# Recognising an arginine on a Streptomyces tetratricopeptide repeat protein

An arginine projects from a helix near the end of this Streptomyces tetratricopeptide repeat protein, and both chains of an antibody Fv gather around it. All structures and binding outcomes here are computed predictions; none comes from an experiment.

Target: MEAARALTRAEDDLRAARDGIEEPARTFFFGEASLAHETACTLRDLHDQKGAISQFRRSVRTRGAAFKRTHAVTLSYLGATQISAGNVEEACATWSQAVDAMEEGIYSGRARQGVMQMRNLLTPYRRRGIPAAVELETRAARYLRTVD

Starting Fv: VH: DVQLQESGPSLVKPSQTLSLTCSVTGDSISNNAFSWIRKFPGNRLEYMGYVKYNGKAYYNPSLKSRISITRDTSKNQYYLDLNSVTTEDTATYYCANVFGRYWGQGTLVTVSA VL: DIVLTQSPATLSVTPGNSVSLSCRASQSVLFDLHWYQQKSHESPRLLIKYASTRASGIPSRFRGRGRGTRFRLSINSVETEDFGMYFCQQQYGRIATFGGGTKLEIK

Numbering runs sequentially along each chain, without an antibody scheme. The arginine, target R142, forms a salt bridge with light-chain D32 and hydrogen bonds with light-chain H34, Y50 and Q91, while heavy-chain F99 rests against it. The site also includes the target's acidic D100, E103 and E104 and its terminal stretch from T146 to D148. The starting Fv is the first baseline, and only an improved variant succeeds it.

## 1. Heavy-chain F99D

Heavy-chain F99D is predicted to leave the Fv binding far less tightly. The phenylalanine lies against target E103, R142, Y143 and T146, whereas the variant cannot be placed reliably. Aspartate probably fails by removing a broad nonpolar surface and bringing negative charge near E103.

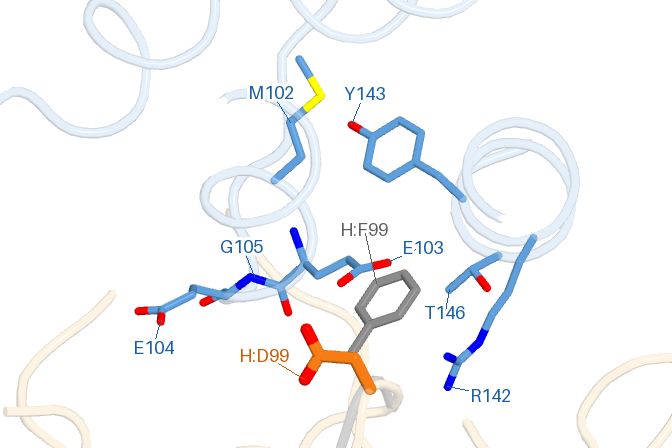
Heavy-chain F99D laid onto the earlier pose, with the old side chain gray, the new one orange and target residues, including E103, R142 and Y143, blue. The close-ups each come from a single predicted structure, whose polar contacts are dashed; the description keeps to bonds found in a majority of the models.

## 2. Heavy-chain F99L + light-chain F31K

Carrying heavy-chain F99L + light-chain F31K, the modelled complex appears far less stable than the baseline. Two aromatic rings go, including the light-chain one covering target V134 and T138, and no dependable pose emerges. Leucine may fill its space poorly, or lysine may suit a largely nonpolar patch badly.

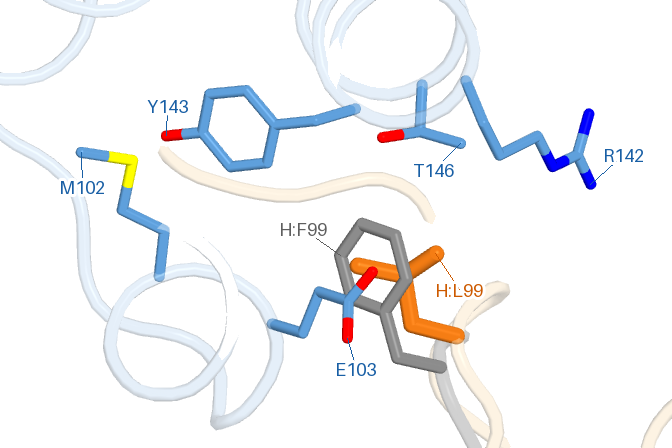
Heavy-chain F99L beside target E103, R142, Y143 and T146.

## 3. Heavy-chain K52S + Y102R

When heavy-chain K52S + Y102R is introduced, predicted binding is essentially unchanged. The Fv sits differently, however. Lysine donates a hydrogen bond to the target's D148 backbone, while serine reaches that of E103; the new arginine gives up tyrosine's contact with target E104. The shift may offset the losses.

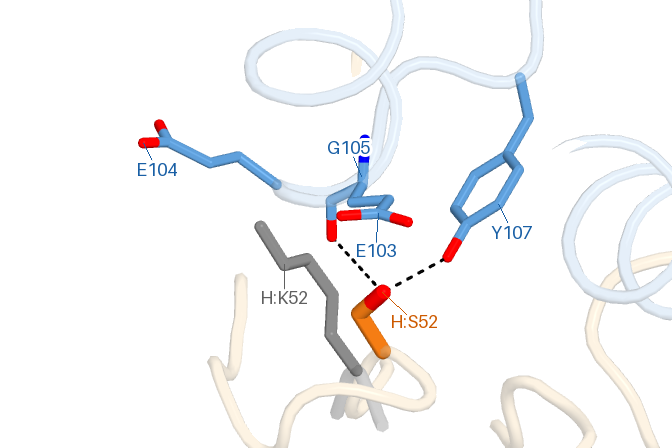
Heavy-chain K52S near target E103, E104 and Y107, with the old binder laid onto the new pose.

## 4. Heavy-chain Y53V

If heavy-chain Y53V is introduced, the computed verdict is improvement. Valine keeps the packing against target Y107 and V147, although the hydrogen bond to Y107 disappears, as does one from light-chain R94 to the target's R145 backbone. A compact hydrophobic group may simply fit better here. This variant becomes the baseline.

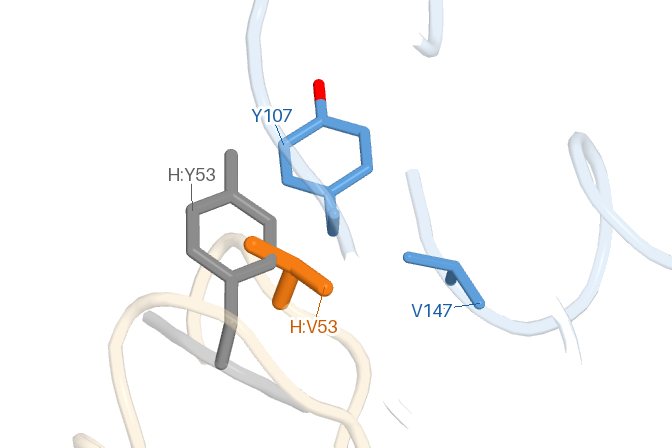
Heavy-chain Y53V with target Y107 and V147.

## 5. Heavy-chain A33S + light-chain Y50D

Heavy-chain A33S + light-chain Y50D is expected to loosen binding. Serine adds a hydrogen bond to the target's T146 backbone. Aspartate trades tyrosine's hydrogen bonds to target E103 and R142 for salt bridges with R139 and R142, but lies near the like charge of E103. R142 also loses hydrogen bonds to heavy-chain V98 and light-chain Q91, so the new ion pairs may not repay the disruption.

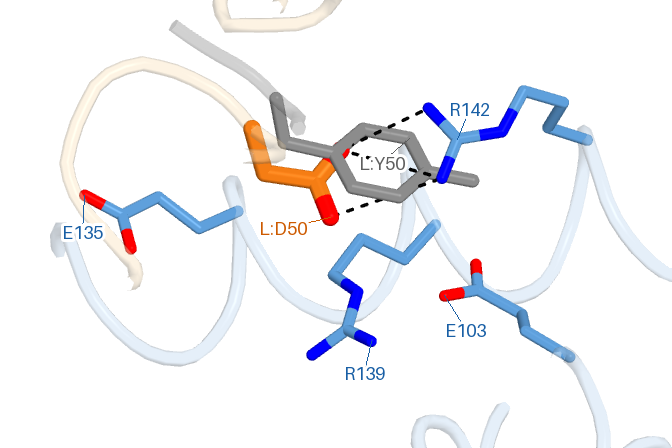
Light-chain Y50D among target E103, R139 and R142.

## 6. Heavy-chain Y50K

With heavy-chain Y50K, the predicted complex looks less stable than the baseline. Tyrosine only grazes target R145 and T146, and lysine grazes T146, so direct contacts explain little. The cost may be indirect: heavy-chain V98 and F99 lose contacts with target R142, and heavy-chain K52 loses its hydrogen bond to target D148.

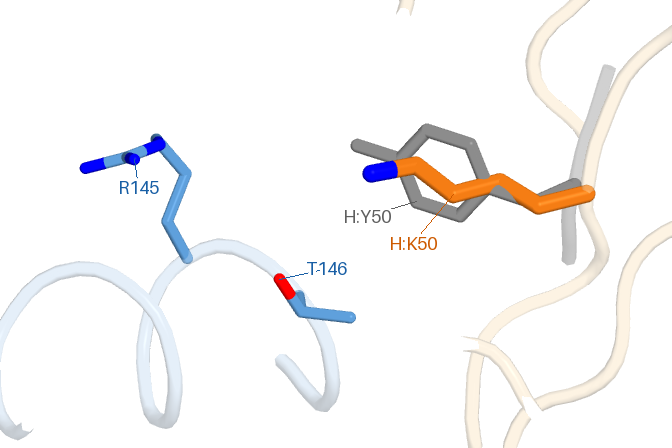
Heavy-chain Y50K near target R145 and T146.

## 7. Light-chain Q91E

When light-chain Q91E enters the baseline, modelled binding is weakened. Glutamine's hydrogen bond to target R142 becomes a salt bridge, but light-chain H34 loses its own hydrogen bond to that arginine. With light-chain D32 already nearby, another acid may unsettle the arrangement.

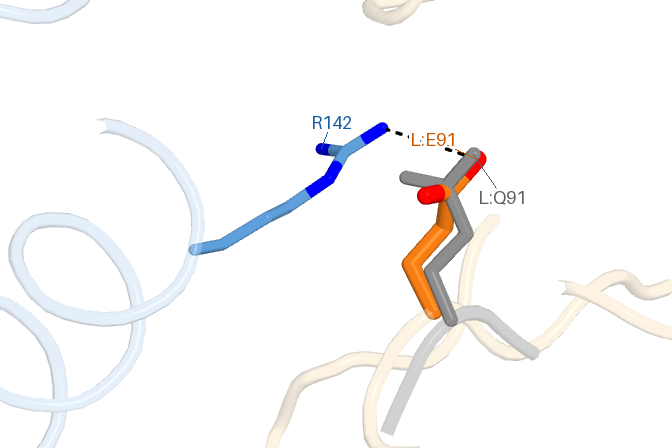
Light-chain Q91E beside target R142.

## 8. Heavy-chain N31V + V98D

If heavy-chain N31V + V98D is introduced, the prediction is severe impairment. In the baseline, N31 merely brushes the target, while V98 lies against target T146 and bonds to R142 through its backbone. The variant has no trustworthy pose. Burying a charge at position 98 is a plausible cause, though neither replacement is tested alone.

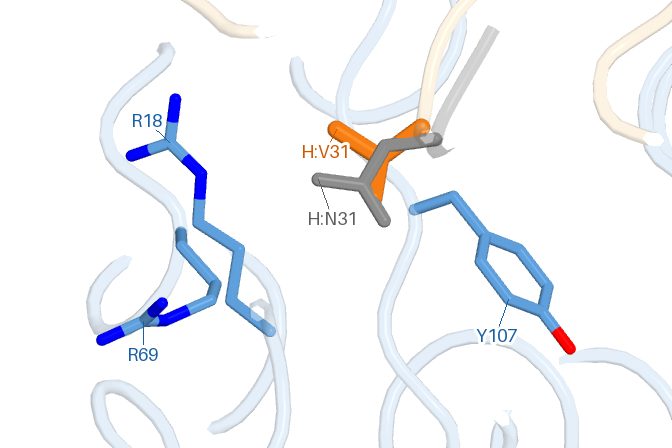
Heavy-chain N31V with target R18, R69 and Y107.

## 9. Heavy-chain F99D

Heavy-chain F99D, now on the baseline containing V53, again leaves predicted binding far weaker. The ring's contacts with target E103, R142 and Y143 give way to an uncertain placement, suggesting that the gain at position 53 cannot compensate.

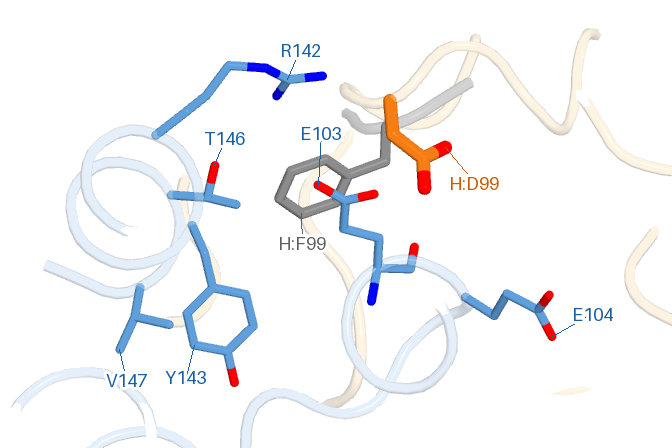
Heavy-chain F99D among target E103, R142, Y143 and T146.

## 10. Light-chain Y50K

Carrying light-chain Y50K, the computed complex appears much less stable. Tyrosine links target E103 and R142 by hydrogen bonds and leans on R139; with lysine, no convincing pose is found. Losing the ring while adding positive charge near two arginines is the likely difficulty.

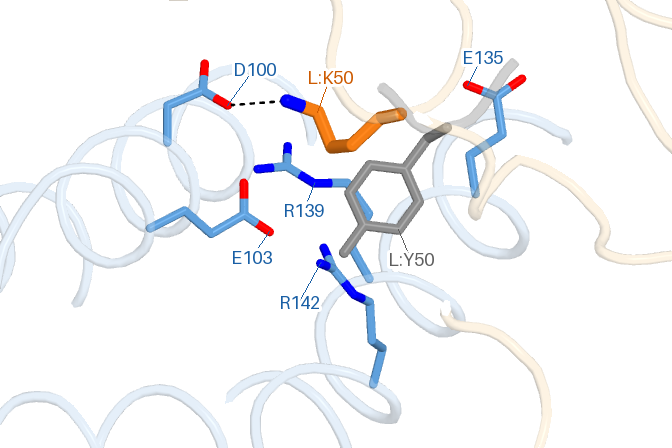
Light-chain Y50K with target E103, R139 and R142.

## 11. Heavy-chain K52Y + R101K

When heavy-chain K52Y + R101K is introduced, predicted binding is greatly weakened. In the baseline, K52 touches target T146 and D148, and R101 pairs with target E104. Tyrosine may crowd the target's terminus, or lysine may reproduce arginine's geometry poorly, but without a reliable pose the cause stays open.

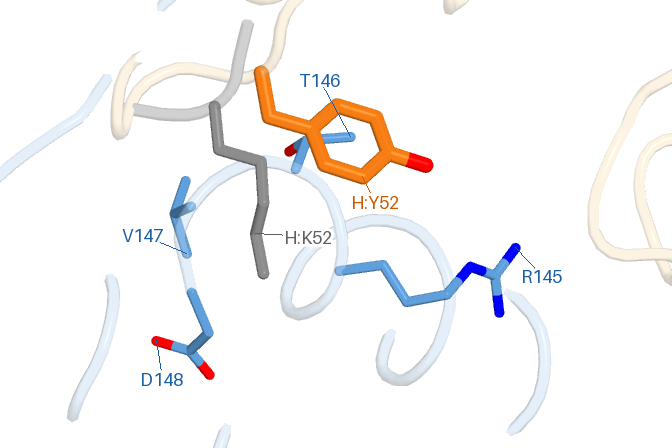
Heavy-chain K52Y beside target residues R145 to D148.

## 12. Heavy-chain F99Q + light-chain Q91E

For heavy-chain F99Q + light-chain Q91E, the computed verdict is severe impairment. Both original residues touch target R142, and the variant finds no clear placement. Q91E alone costs less, which suggests that exchanging the ring for a polar amide adds to the damage.

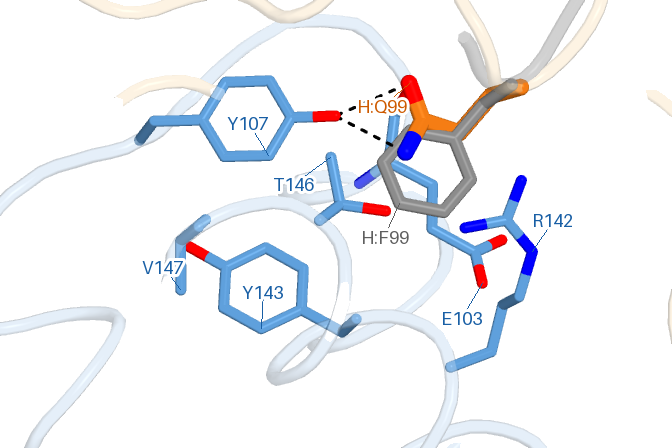
Heavy-chain F99Q near target E103, R142 and Y143.

## 13. Light-chain L30Q + Q91W

Light-chain L30Q + Q91W is predicted to leave binding about as tight as before. Position 30 gains only a glancing contact with target T138. Tryptophan lies against target R142 and T146 and bonds to R142 through its backbone, while light-chain D32 loses its salt bridge with target R145. Gains and losses may cancel.

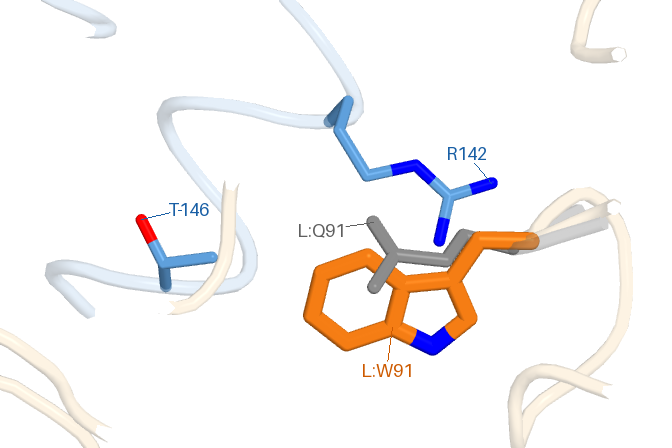
Light-chain Q91W with target R142 and T146.

## 14. Heavy-chain N32Q + light-chain Q91A

Carrying heavy-chain N32Q + light-chain Q91A, the modelled complex appears more stable than the baseline. Q32 preserves asparagine's contacts with target G105. Alanine gives up a hydrogen bond to target R142 but keeps the packing there and the backbone bond to R145. Heavy-chain N54 also gains a hydrogen bond to the target's D148 backbone. Credit cannot be divided, and both replacements are carried forward.

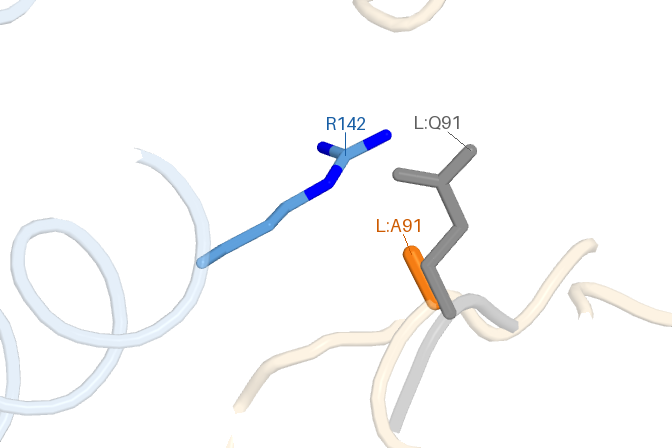
Light-chain Q91A beside target R142.

## 15. Heavy-chain Q32N + light-chain F31Y

When heavy-chain Q32N + light-chain F31Y is introduced, computed binding hardly changes. The restored asparagine touches target Y107 instead of G105, while tyrosine adds target E135 to phenylalanine's contacts with V134 and T138. The effects may be small or opposed, and the baseline stays.

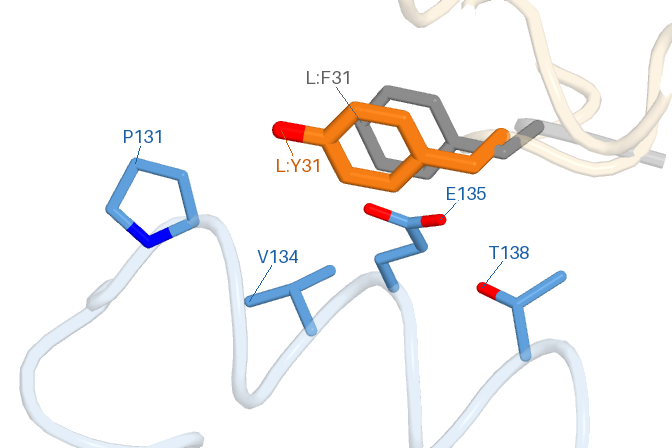
Light-chain F31Y with target V134, E135 and T138.

## 16. Heavy-chain Y58E + light-chain F31Y

If heavy-chain Y58E + light-chain F31Y is introduced, the predicted verdict is improvement. Tyrosine again extends the ring's contacts to target E135, whereas neither residue at position 58 steadily touches the target. Elsewhere, light-chain D32 regains its salt bridge with target R142, heavy-chain A33 meets target T146, and heavy-chain N54 moves its hydrogen bond from target D148 to V147. Y58E may act indirectly, but its share is not isolated. Both replacements join the baseline.

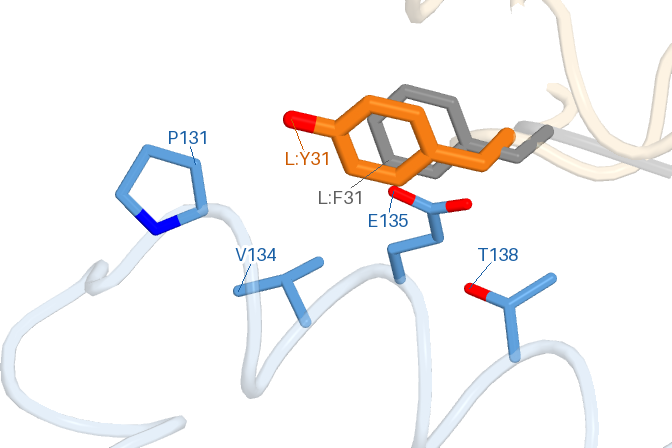
Light-chain F31Y beside target P131, V134, E135 and T138.

## 17. Light-chain L30S

Light-chain L30S is expected to leave the Fv binding about as tightly. Serine turns leucine's faint contact with target T138 into a hydrogen bond, but light-chain Y31 loses its packing there. One contact seems to substitute for another, and the replacement is not kept.

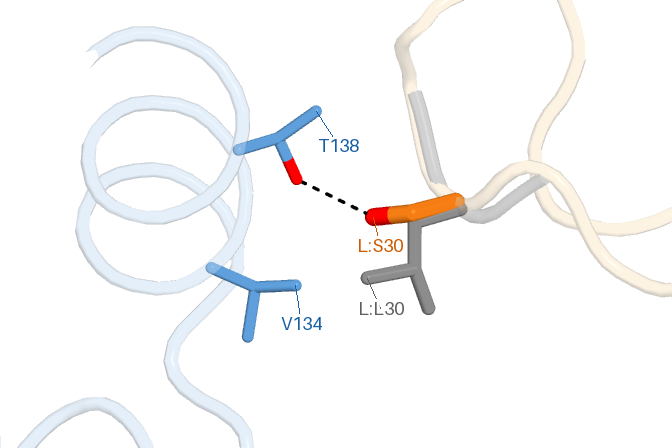
Light-chain L30S near target V134 and T138.

## The resulting Fv and what the target favors

Variant 16 is the best design, with predicted binding far better than at the start. It carries heavy-chain N32Q + Y53V + Y58E and light-chain F31Y + Q91A.

Final Fv: VH: DVQLQESGPSLVKPSQTLSLTCSVTGDSISNQAFSWIRKFPGNRLEYMGYVKVNGKAEYNPSLKSRISITRDTSKNQYYLDLNSVTTEDTATYYCANVFGRYWGQGTLVTVSA VL: DIVLTQSPATLSVTPGNSVSLSCRASQSVLYDLHWYQQKSHESPRLLIKYASTRASGIPSRFRGRGRGTRFRLSINSVETEDFGMYFCQQAYGRIATFGGGTKLEIK

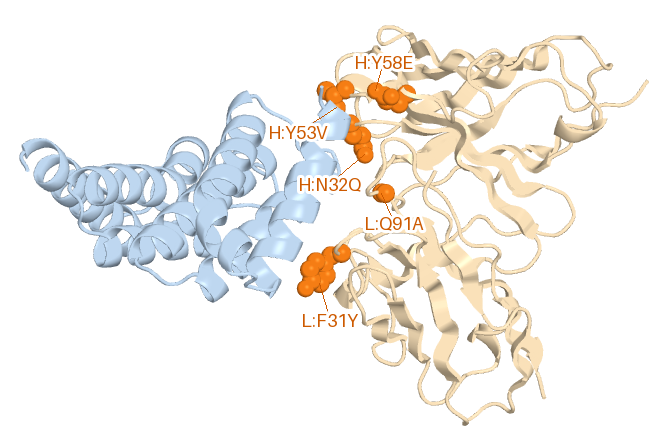
The whole final complex, with the target pale blue, the binder pale orange and side chains that differ from the start as orange spheres.

The predictions favor aromatic rings around target R142: phenylalanine at heavy-chain 99 and tyrosine at light-chain 50, both also reaching target E103. Light-chain D32 and H34 supply a countercharge and a hydrogen bond, and alanine suffices at light-chain 91. In the best model, light-chain K49 and heavy-chain R101 pair with the target's acidic patch.

Farther out, the models favor a compact hydrophobic residue at heavy-chain 53 against target Y107 and V147. They also retain valine at heavy-chain 98 against target T146 and a ring at light-chain 31 over target V134 and T138, although that evidence comes from paired replacements.

Above all, the predictions argue against new charges around the central arginine. Every variant placing one at heavy-chain 50, 98 or 99, or at light-chain 50 or 91, fares worse, even when it creates a salt bridge.